The site on Escherichia coli FkpA examined here poses a problem of mixed chemistry: a pocket of aromatic and aliphatic side chains, bordered by charged residues and exposed loop backbone. A binder has to fit the oily surface while compensating any polar groups it cuts off from water. The site belongs to the protein's FKBP-type domain, a peptidyl-prolyl cis-trans isomerase, and the binder was a 125-residue nanobody.

Target sequence: SDTVVVNYKGTLIDGKEFDNSYTRGEPLSFRLDGVIPGWTEGLKNIKKGGKIKLVIPPELAYGKAGVPGIPPNSTLVFDVELLDVK

Starting nanobody: EVQLVESGGGVVQPGGSLRLSCAASGFTLRTSIMYWYRQAAGIERELIASIIFGDIIYYVDSVKGRFTISRDNSENTMYLQMNSLRAEDTGLYYCAKGESPIYRYRSPDELAKYWGQGTLVTVSS

Co-folded model of the target and the binder:
Amino acid sequence: SDTVVVNYKGTLIDGKEFDNSYTRGEPLSFRLDGVIPGWTEGLKNIKKGGKIKLVIPPELAYGKAGVPGIPPNSTLVFDVELLDVK
Amino acid sequence: EVQLVESGGGVVQPGGSLRLSCAASGFTLRTSIMYWYRQAAGIERELIASIIFGDIIYYVDSVKGRFTISRDNSENTMYLQMNSLRAEDTGLYYCAKGESPIYRYRSPDELAKYWGQGTLVTVSS
Repeated sequence: SDTVVVNYKGTLIDGKEFDNSYTRGEPLSFRLDGVIPGWTEGLKNIKKGGKIKLVIPPELAYGKAGVPGIPPNSTLVFDVELLDVK
Repeated sequence: EVQLVESGGGVVQPGGSLRLSCAASGFTLRTSIMYWYRQAAGIERELIASIIFGDIIYYVDSVKGRFTISRDNSENTMYLQMNSLRAEDTGLYYCAKGESPIYRYRSPDELAKYWGQGTLVTVSS
């Protein structure tokens, strides 16, 4: 599986921001097979320099249960910029 | 190195209040996912509150309305204000640091990566 480097912002459907690499000042590097399925599928065909908005249904994220801070049945919205593929 | 040190535990009567502190070092607390857990004797550790990046705060039902999570970014410290304490609140209280929520987890326990040593809260008459 490819390792990718991205900048991103993540919000709940109501616009509440729960994660933001730009504010941390450092891009995130990760393996495509090590993240939630909505990211794995959404990013698999994007090219270096590309930008995408991912609207991820709960089935491809945290489902009916959610996780602490992400309510049950949450749709997640990400703005993702692919910086590099390693 | 990431370190978390809890303090503020003690013995308190039912209905009383305590404020727990979690001093963090080795990372910036403001841009991190932070949790409070507690563990009563003989029971598995339970998540009771979280604060995620800025303003997203979560409480389990058993503490909602009684406990307040907060932080002081200038001191790199997280707090748990515990009011209206009950006997069932007795336990060892831990602060913990998580990772980005985009990572796939095999179980809920994998949400927290770094843990403090805990601070004991005893609510007794």

Residues are numbered sequentially along each chain, without an antibody numbering scheme. All structures and effects on binding were computed from a model's assessment of the interface, and none was measured. Each round made substitutions in the current lead, the best design up to that point.

## Round 1: Y58I+P101W+I102Q

Variant Y58I+P101W+I102Q had lower predicted affinity than the starting design. Originally, Tyr58 in CDR2 lay against the target's Pro68. In CDR3, Pro101 met the target's Phe18 and Asp19, while Ile102 filled the pocket formed by Leu28, Phe30, Val35, Trp39 and Phe78. The variant could not be placed reliably. A polar glutamine seems ill suited to that pocket, but any of the substitutions could have contributed.

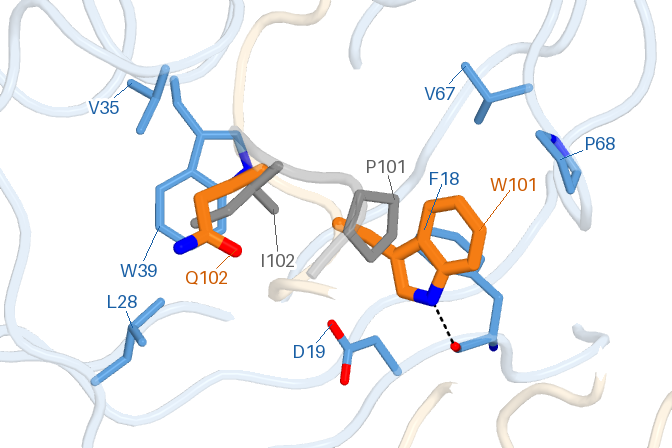
I102Q and P101W, with old side chains in gray, new ones in orange and target residues, including Phe18, Val35 and Trp39, in blue. Each close-up shows one of several predicted models, with close polar atoms joined by dashes; the description keeps to bonds found in a majority of the models.

## Round 2: I102H

I102H was a predicted loss for binding. Changing the pocket-filling isoleucine alone was enough to leave the binding geometry uncertain. Histidine is flat and polar, and probably matched the target's hydrophobic cavity less well than a branched hydrocarbon did.

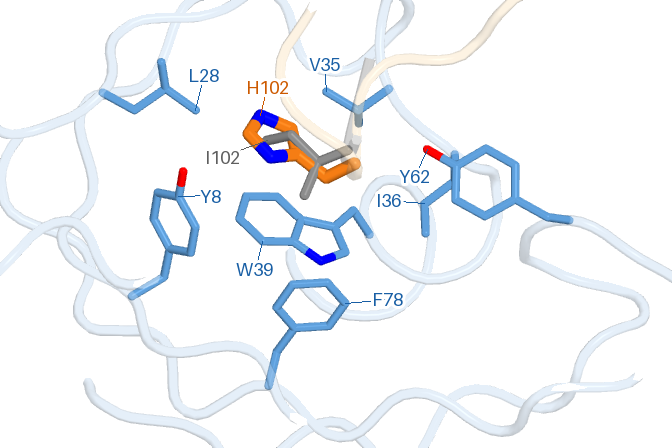
I102H among target residues including Tyr8, Val35, Trp39 and Phe78.

## Round 3: F53H+S100D+Y105F

What F53H+S100D+Y105F did was reduce predicted binding. In the lead, the binder's Phe53 covered the target's Phe18, Asp19, Asn20 and Thr23. In CDR3, Ser100 hydrogen-bonded to the target's Tyr8 and Asp19, and Tyr105 grazed its Tyr62. No dependable arrangement emerged for the variant, so repulsion between the new aspartate and Asp19 is only one possible cause.

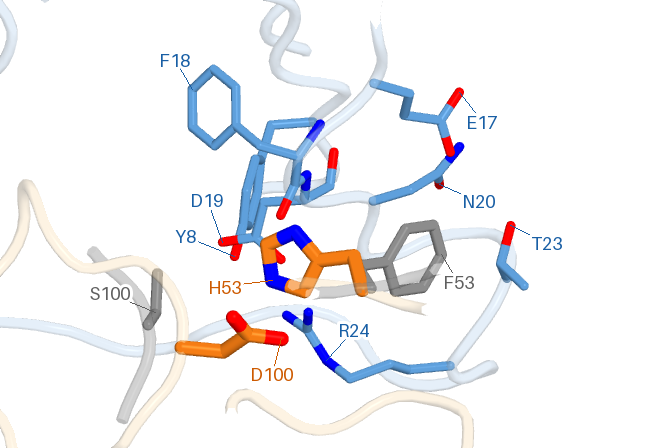
F53H and S100D, laid onto the earlier design's pose, near the target's Tyr8, Phe18, Asp19 and Thr23.

## Round 4: M34V

The M34V variant was modelled to bind about as tightly as the current lead. Neither methionine nor valine at this CDR1 position made lasting contact with the target, which fits the neutral result. Methionine stayed.

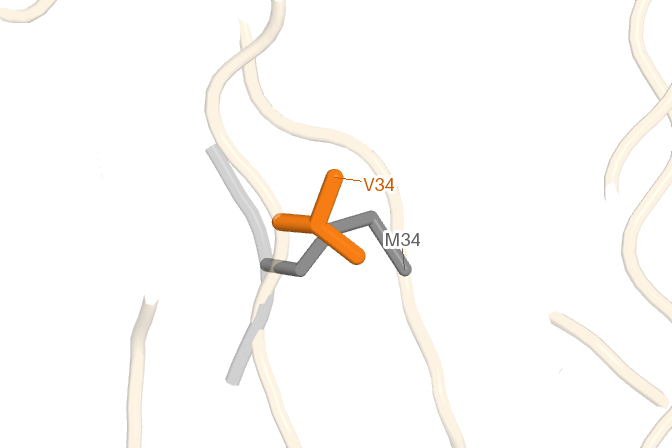
M34V, with no target residue close enough to be drawn.

## Round 5: Y103F

According to the prediction, the Y103F variant bound much as the current lead did. Either ring at this CDR3 position rested on the target's Leu28, Phe30 and Val35, suggesting that the hydroxyl added little in this setting. The lead kept its tyrosine.

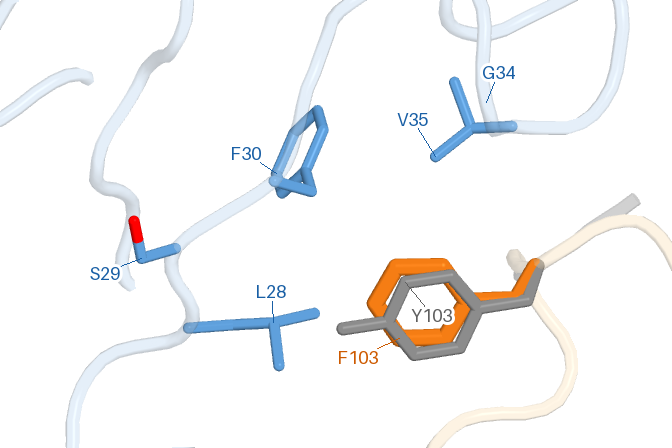
Y103F beside the target's Leu28, Phe30 and Val35.

## Round 6: P101L

Variant P101L had higher predicted affinity and became the current lead. Leucine preserved the backbone hydrogen bond to the target's Tyr62, while trading proline's contacts with Phe18 and Asp19 for packing against Ile70. The binder's Glu99 and Ser100 also settled against the target's Leu28. A longer hydrophobic side chain may have reached this wall of the site more easily, and removing proline may have let CDR3 adjust.

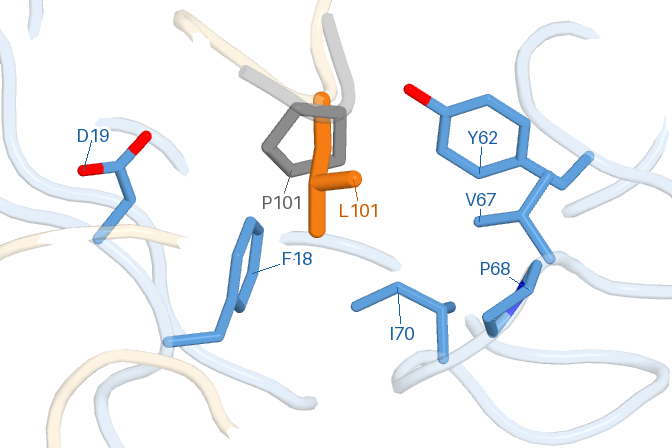
P101L with the target's Phe18, Asp19, Tyr62 and Ile70.

## Round 7: S50T+S100I+L101F

S50T+S100I+L101F was a computed loss for binding. Thr50 in CDR2 pressed on the target's Pro68, which serine had only brushed, and Phe101 reached the target's Phe18, Val67 and Ile70. Ile100 still touched the target's Tyr8 but had no hydroxyl to hydrogen-bond with it. Losing that bond may have outweighed the added packing, although the substitutions were not tested separately.

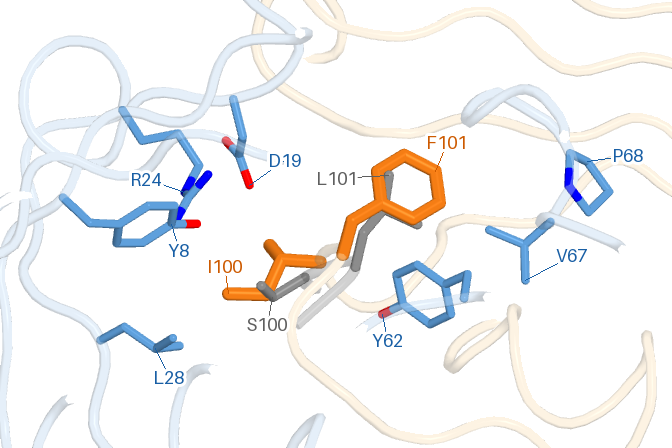
L101F and S100I near the target's Tyr8, Leu28, Tyr62 and Val67.

## Round 8: L101M+I102V+R104F

The complex with the L101M+I102V+R104F variant was predicted to be less tight than the lead's. Met101 added contacts with the target's Phe18 and Asp19. Val102 still reached Trp39 and Phe78 in the pocket but lost Leu28, Phe30 and Val35, and Phe104 gave up arginine's hydrogen bond to the target's Val35 backbone. An underfilled pocket and that missing bond are both plausible causes.

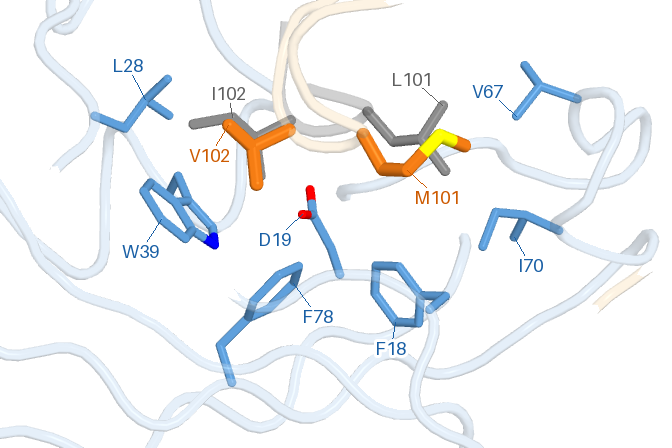
I102V and L101M with the target's Phe18, Trp39, Ile70 and Phe78.

## Round 9: T31S+Y103N+R104S

According to the prediction, the T31S+Y103N+R104S variant bound worse than the current lead. Ser31 in CDR1 met the target's Thr23, and Ser104 retained arginine's contacts. The clearest change was at binder position 103, where tyrosine had covered the target's Leu28, Phe30 and Val35 and bonded to its Ser29 backbone. Asparagine made only glancing contact, so the missing ring is a likely contributor.

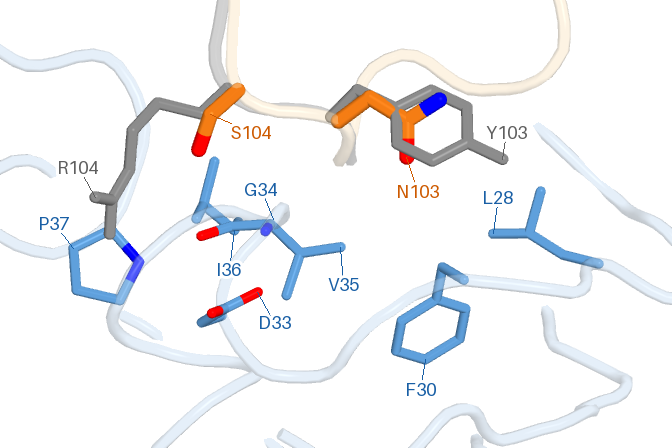
R104S and Y103N beside the target's Leu28, Phe30, Gly34 and Val35.

## Round 10: E99A+S100V+I102V

Variant E99A+S100V+I102V had lower computed affinity than the current lead. Ala99 lost glutamate's contact with the target's Leu28, and Val100 could not hydrogen-bond to the target's Tyr8. Val102 picked up Tyr8 but again let go of Leu28, Phe30 and Val35 in the pocket. This echoed rounds 7 and 8 without isolating a cause.

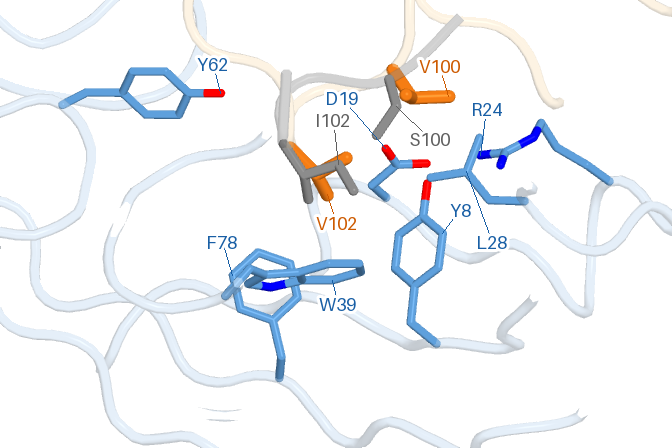
I102V and S100V among the target's Tyr8, Leu28, Trp39 and Phe78.

## Round 11: I52L

I52L was a predicted gain for binding and was carried forward. In CDR2, isoleucine had touched the target's Phe18 and Gly69, whereas leucine kept only Gly69. However, the binder's Phe53 gained a backbone-to-backbone hydrogen bond with Phe18, and its Leu101 reached the target's Val67. Moving the side-chain branch farther from the backbone may have let CDR2 sit more snugly.

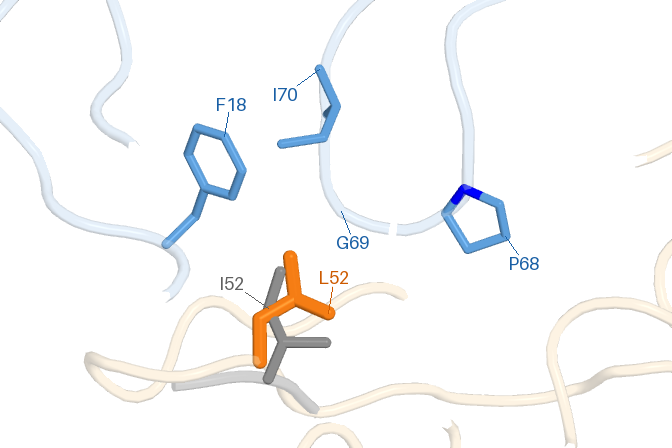
I52L with the target's Phe18, Pro68, Gly69 and Ile70.

## Round 12: F53G+E99Y+L101M

What F53G+E99Y+L101M did was boost predicted binding, making this the current lead. Gly53 shed phenylalanine's broad packing but kept the backbone bond to the target's Phe18, while Tyr99 lost glutamate's contact with the target's Leu28. Met101 held leucine's packing on the target's Phe18, Val67 and Ile70 and extended it to Asp19 and Tyr62, with its backbone bond shifting from Tyr62 to Asp19. The binder's Leu52 also gained the target's Phe18 and Ile70.

A flexible methionine and a less bulky CDR2 may have fitted well together. Methionine had also appeared in the losing variant of round 8, and the credit here belongs to the combination.

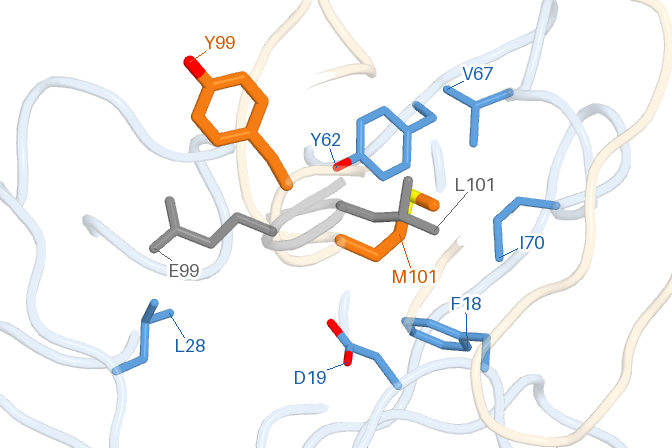
L101M and E99Y near the target's Phe18, Asp19, Leu28, Tyr62 and Ile70.

## Round 13: T31P+R104P+Y105G

The complex with the T31P+R104P+Y105G variant was modelled as far less tight than the lead's. Pro31 added contact with the target's Arg24, but Pro104 lost arginine's bond to the target's Asp33 backbone and its packing on Ile36. Tyr105 had lain against the target's Tyr62 and Val67 and bonded to its Gly66 backbone, and glycine preserved almost none of this. Together, the CDR3 changes probably removed support around the pocket.

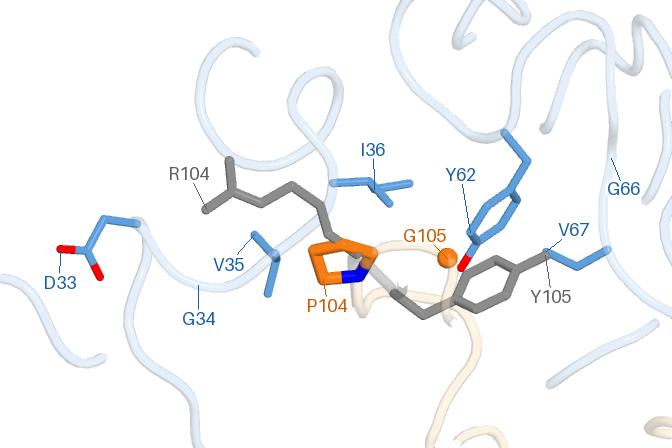
R104P and Y105G with the target's Asp33, Ile36, Tyr62, Gly66 and Val67.

## Round 14: S50Y

According to the prediction, the S50Y variant bound far worse than the current lead. Serine had only skimmed the target's Pro68 and Gly69, whereas tyrosine lay against them and bonded to the Gly69 backbone. Elsewhere in CDR2, Leu52 lost the target's Ile70, Ile56 lost Gly69, and Gly54 lost its backbone bond with the target's Glu17. The large ring apparently made its own contacts by wedging its neighbours away.

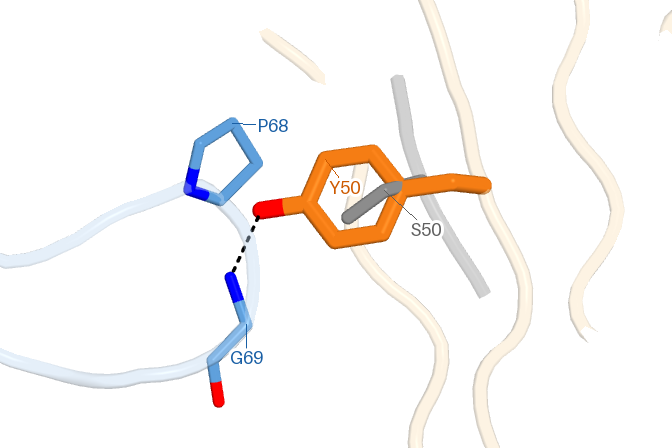
S50Y beside the target's Pro68 and Gly69.

## Round 15: I102K

Variant I102K had far lower predicted affinity than the current lead. Lysine retained the backbone bond with the target's Ile36 and still touched Phe30, Val35 and Trp39, but lost Leu28, Phe78 and the backbone bond to Tyr62. Placing a charge in so hydrophobic a pocket probably carried a heavy cost in lost hydration.

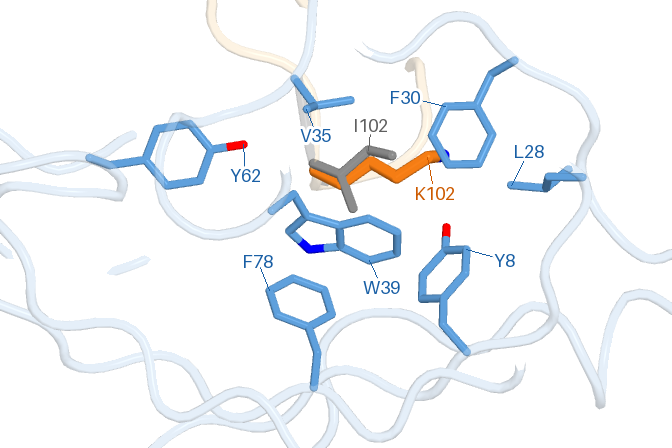
I102K among the target's Leu28, Phe30, Val35, Trp39 and Phe78.

## Round 16: I33R+G53L+L111D

I33R+G53L+L111D was a large predicted loss for binding. In CDR1, Arg33 exchanged isoleucine's contact with the target's Asp19 for a bond to its Pro68 backbone. In CDR3, Asp111 lost leucine's packing on that same proline. Leu53 covered the target from Glu17 to Asn20, while the binder's Leu52 and Met101 lost the target's Ile70 and Val67, respectively. New charges near a nonpolar loop, renewed bulk in CDR2, or both could have been responsible.

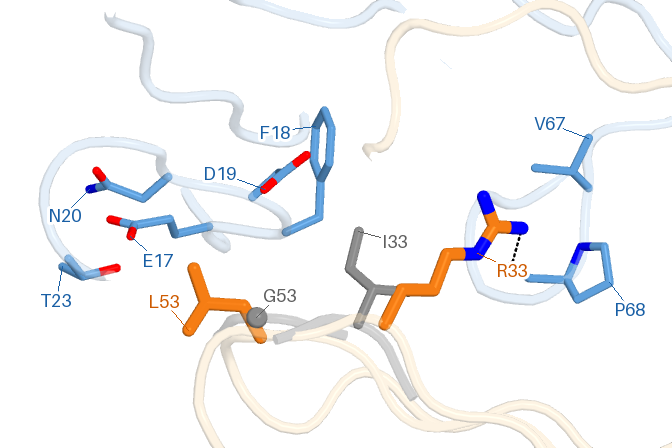
G53L and I33R near the target's Glu17, Phe18, Asp19 and Pro68.

## What this target wants

The best design was the lead from round 12, with far better predicted binding than the start. It differed from the starting nanobody by I52L+F53G+E99Y+P101M.

Final nanobody: EVQLVESGGGVVQPGGSLRLSCAASGFTLRTSIMYWYRQAAGIERELIASILGGDIIYYVDSVKGRFTISRDNSENTMYLQMNSLRAEDTGLYYCAKGYSMIYRYRSPDELAKYWGQGTLVTVSS

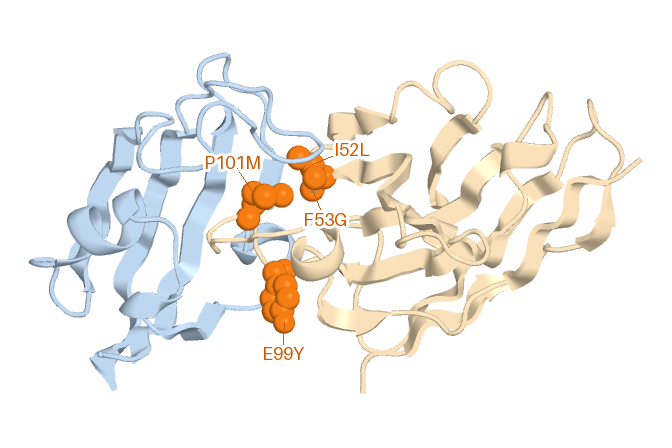
The whole final complex, with the target in pale blue, the binder in pale orange and side chains that differ from the start as orange spheres.

The predictions favor an interface centred on CDR3, with Ile102 filling the hydrophobic pocket and pairing its backbone with the target's Ile36. Beside it on the binder, they favor a flexible hydrophobic residue at 101, such as leucine or methionine, and an aromatic ring at 103. Evidence from combined substitutions also supports a small hydrogen-bonding serine at 100, and Arg104 and Tyr105 to engage the target's exposed backbone.

In CDR2, the favored arrangement has a small residue at 50, leucine at 52 and backbone bonds from Gly53 and Gly54 to the target's Phe18 and Glu17. The binder's Leu47, Tyr58 and Leu111 give the target's Pro68 a largely nonpolar cover. The clearest things to avoid, by these predictions, are a polar or charged side chain at binder position 102 and a bulky one at 50, even if it makes new contacts of its own.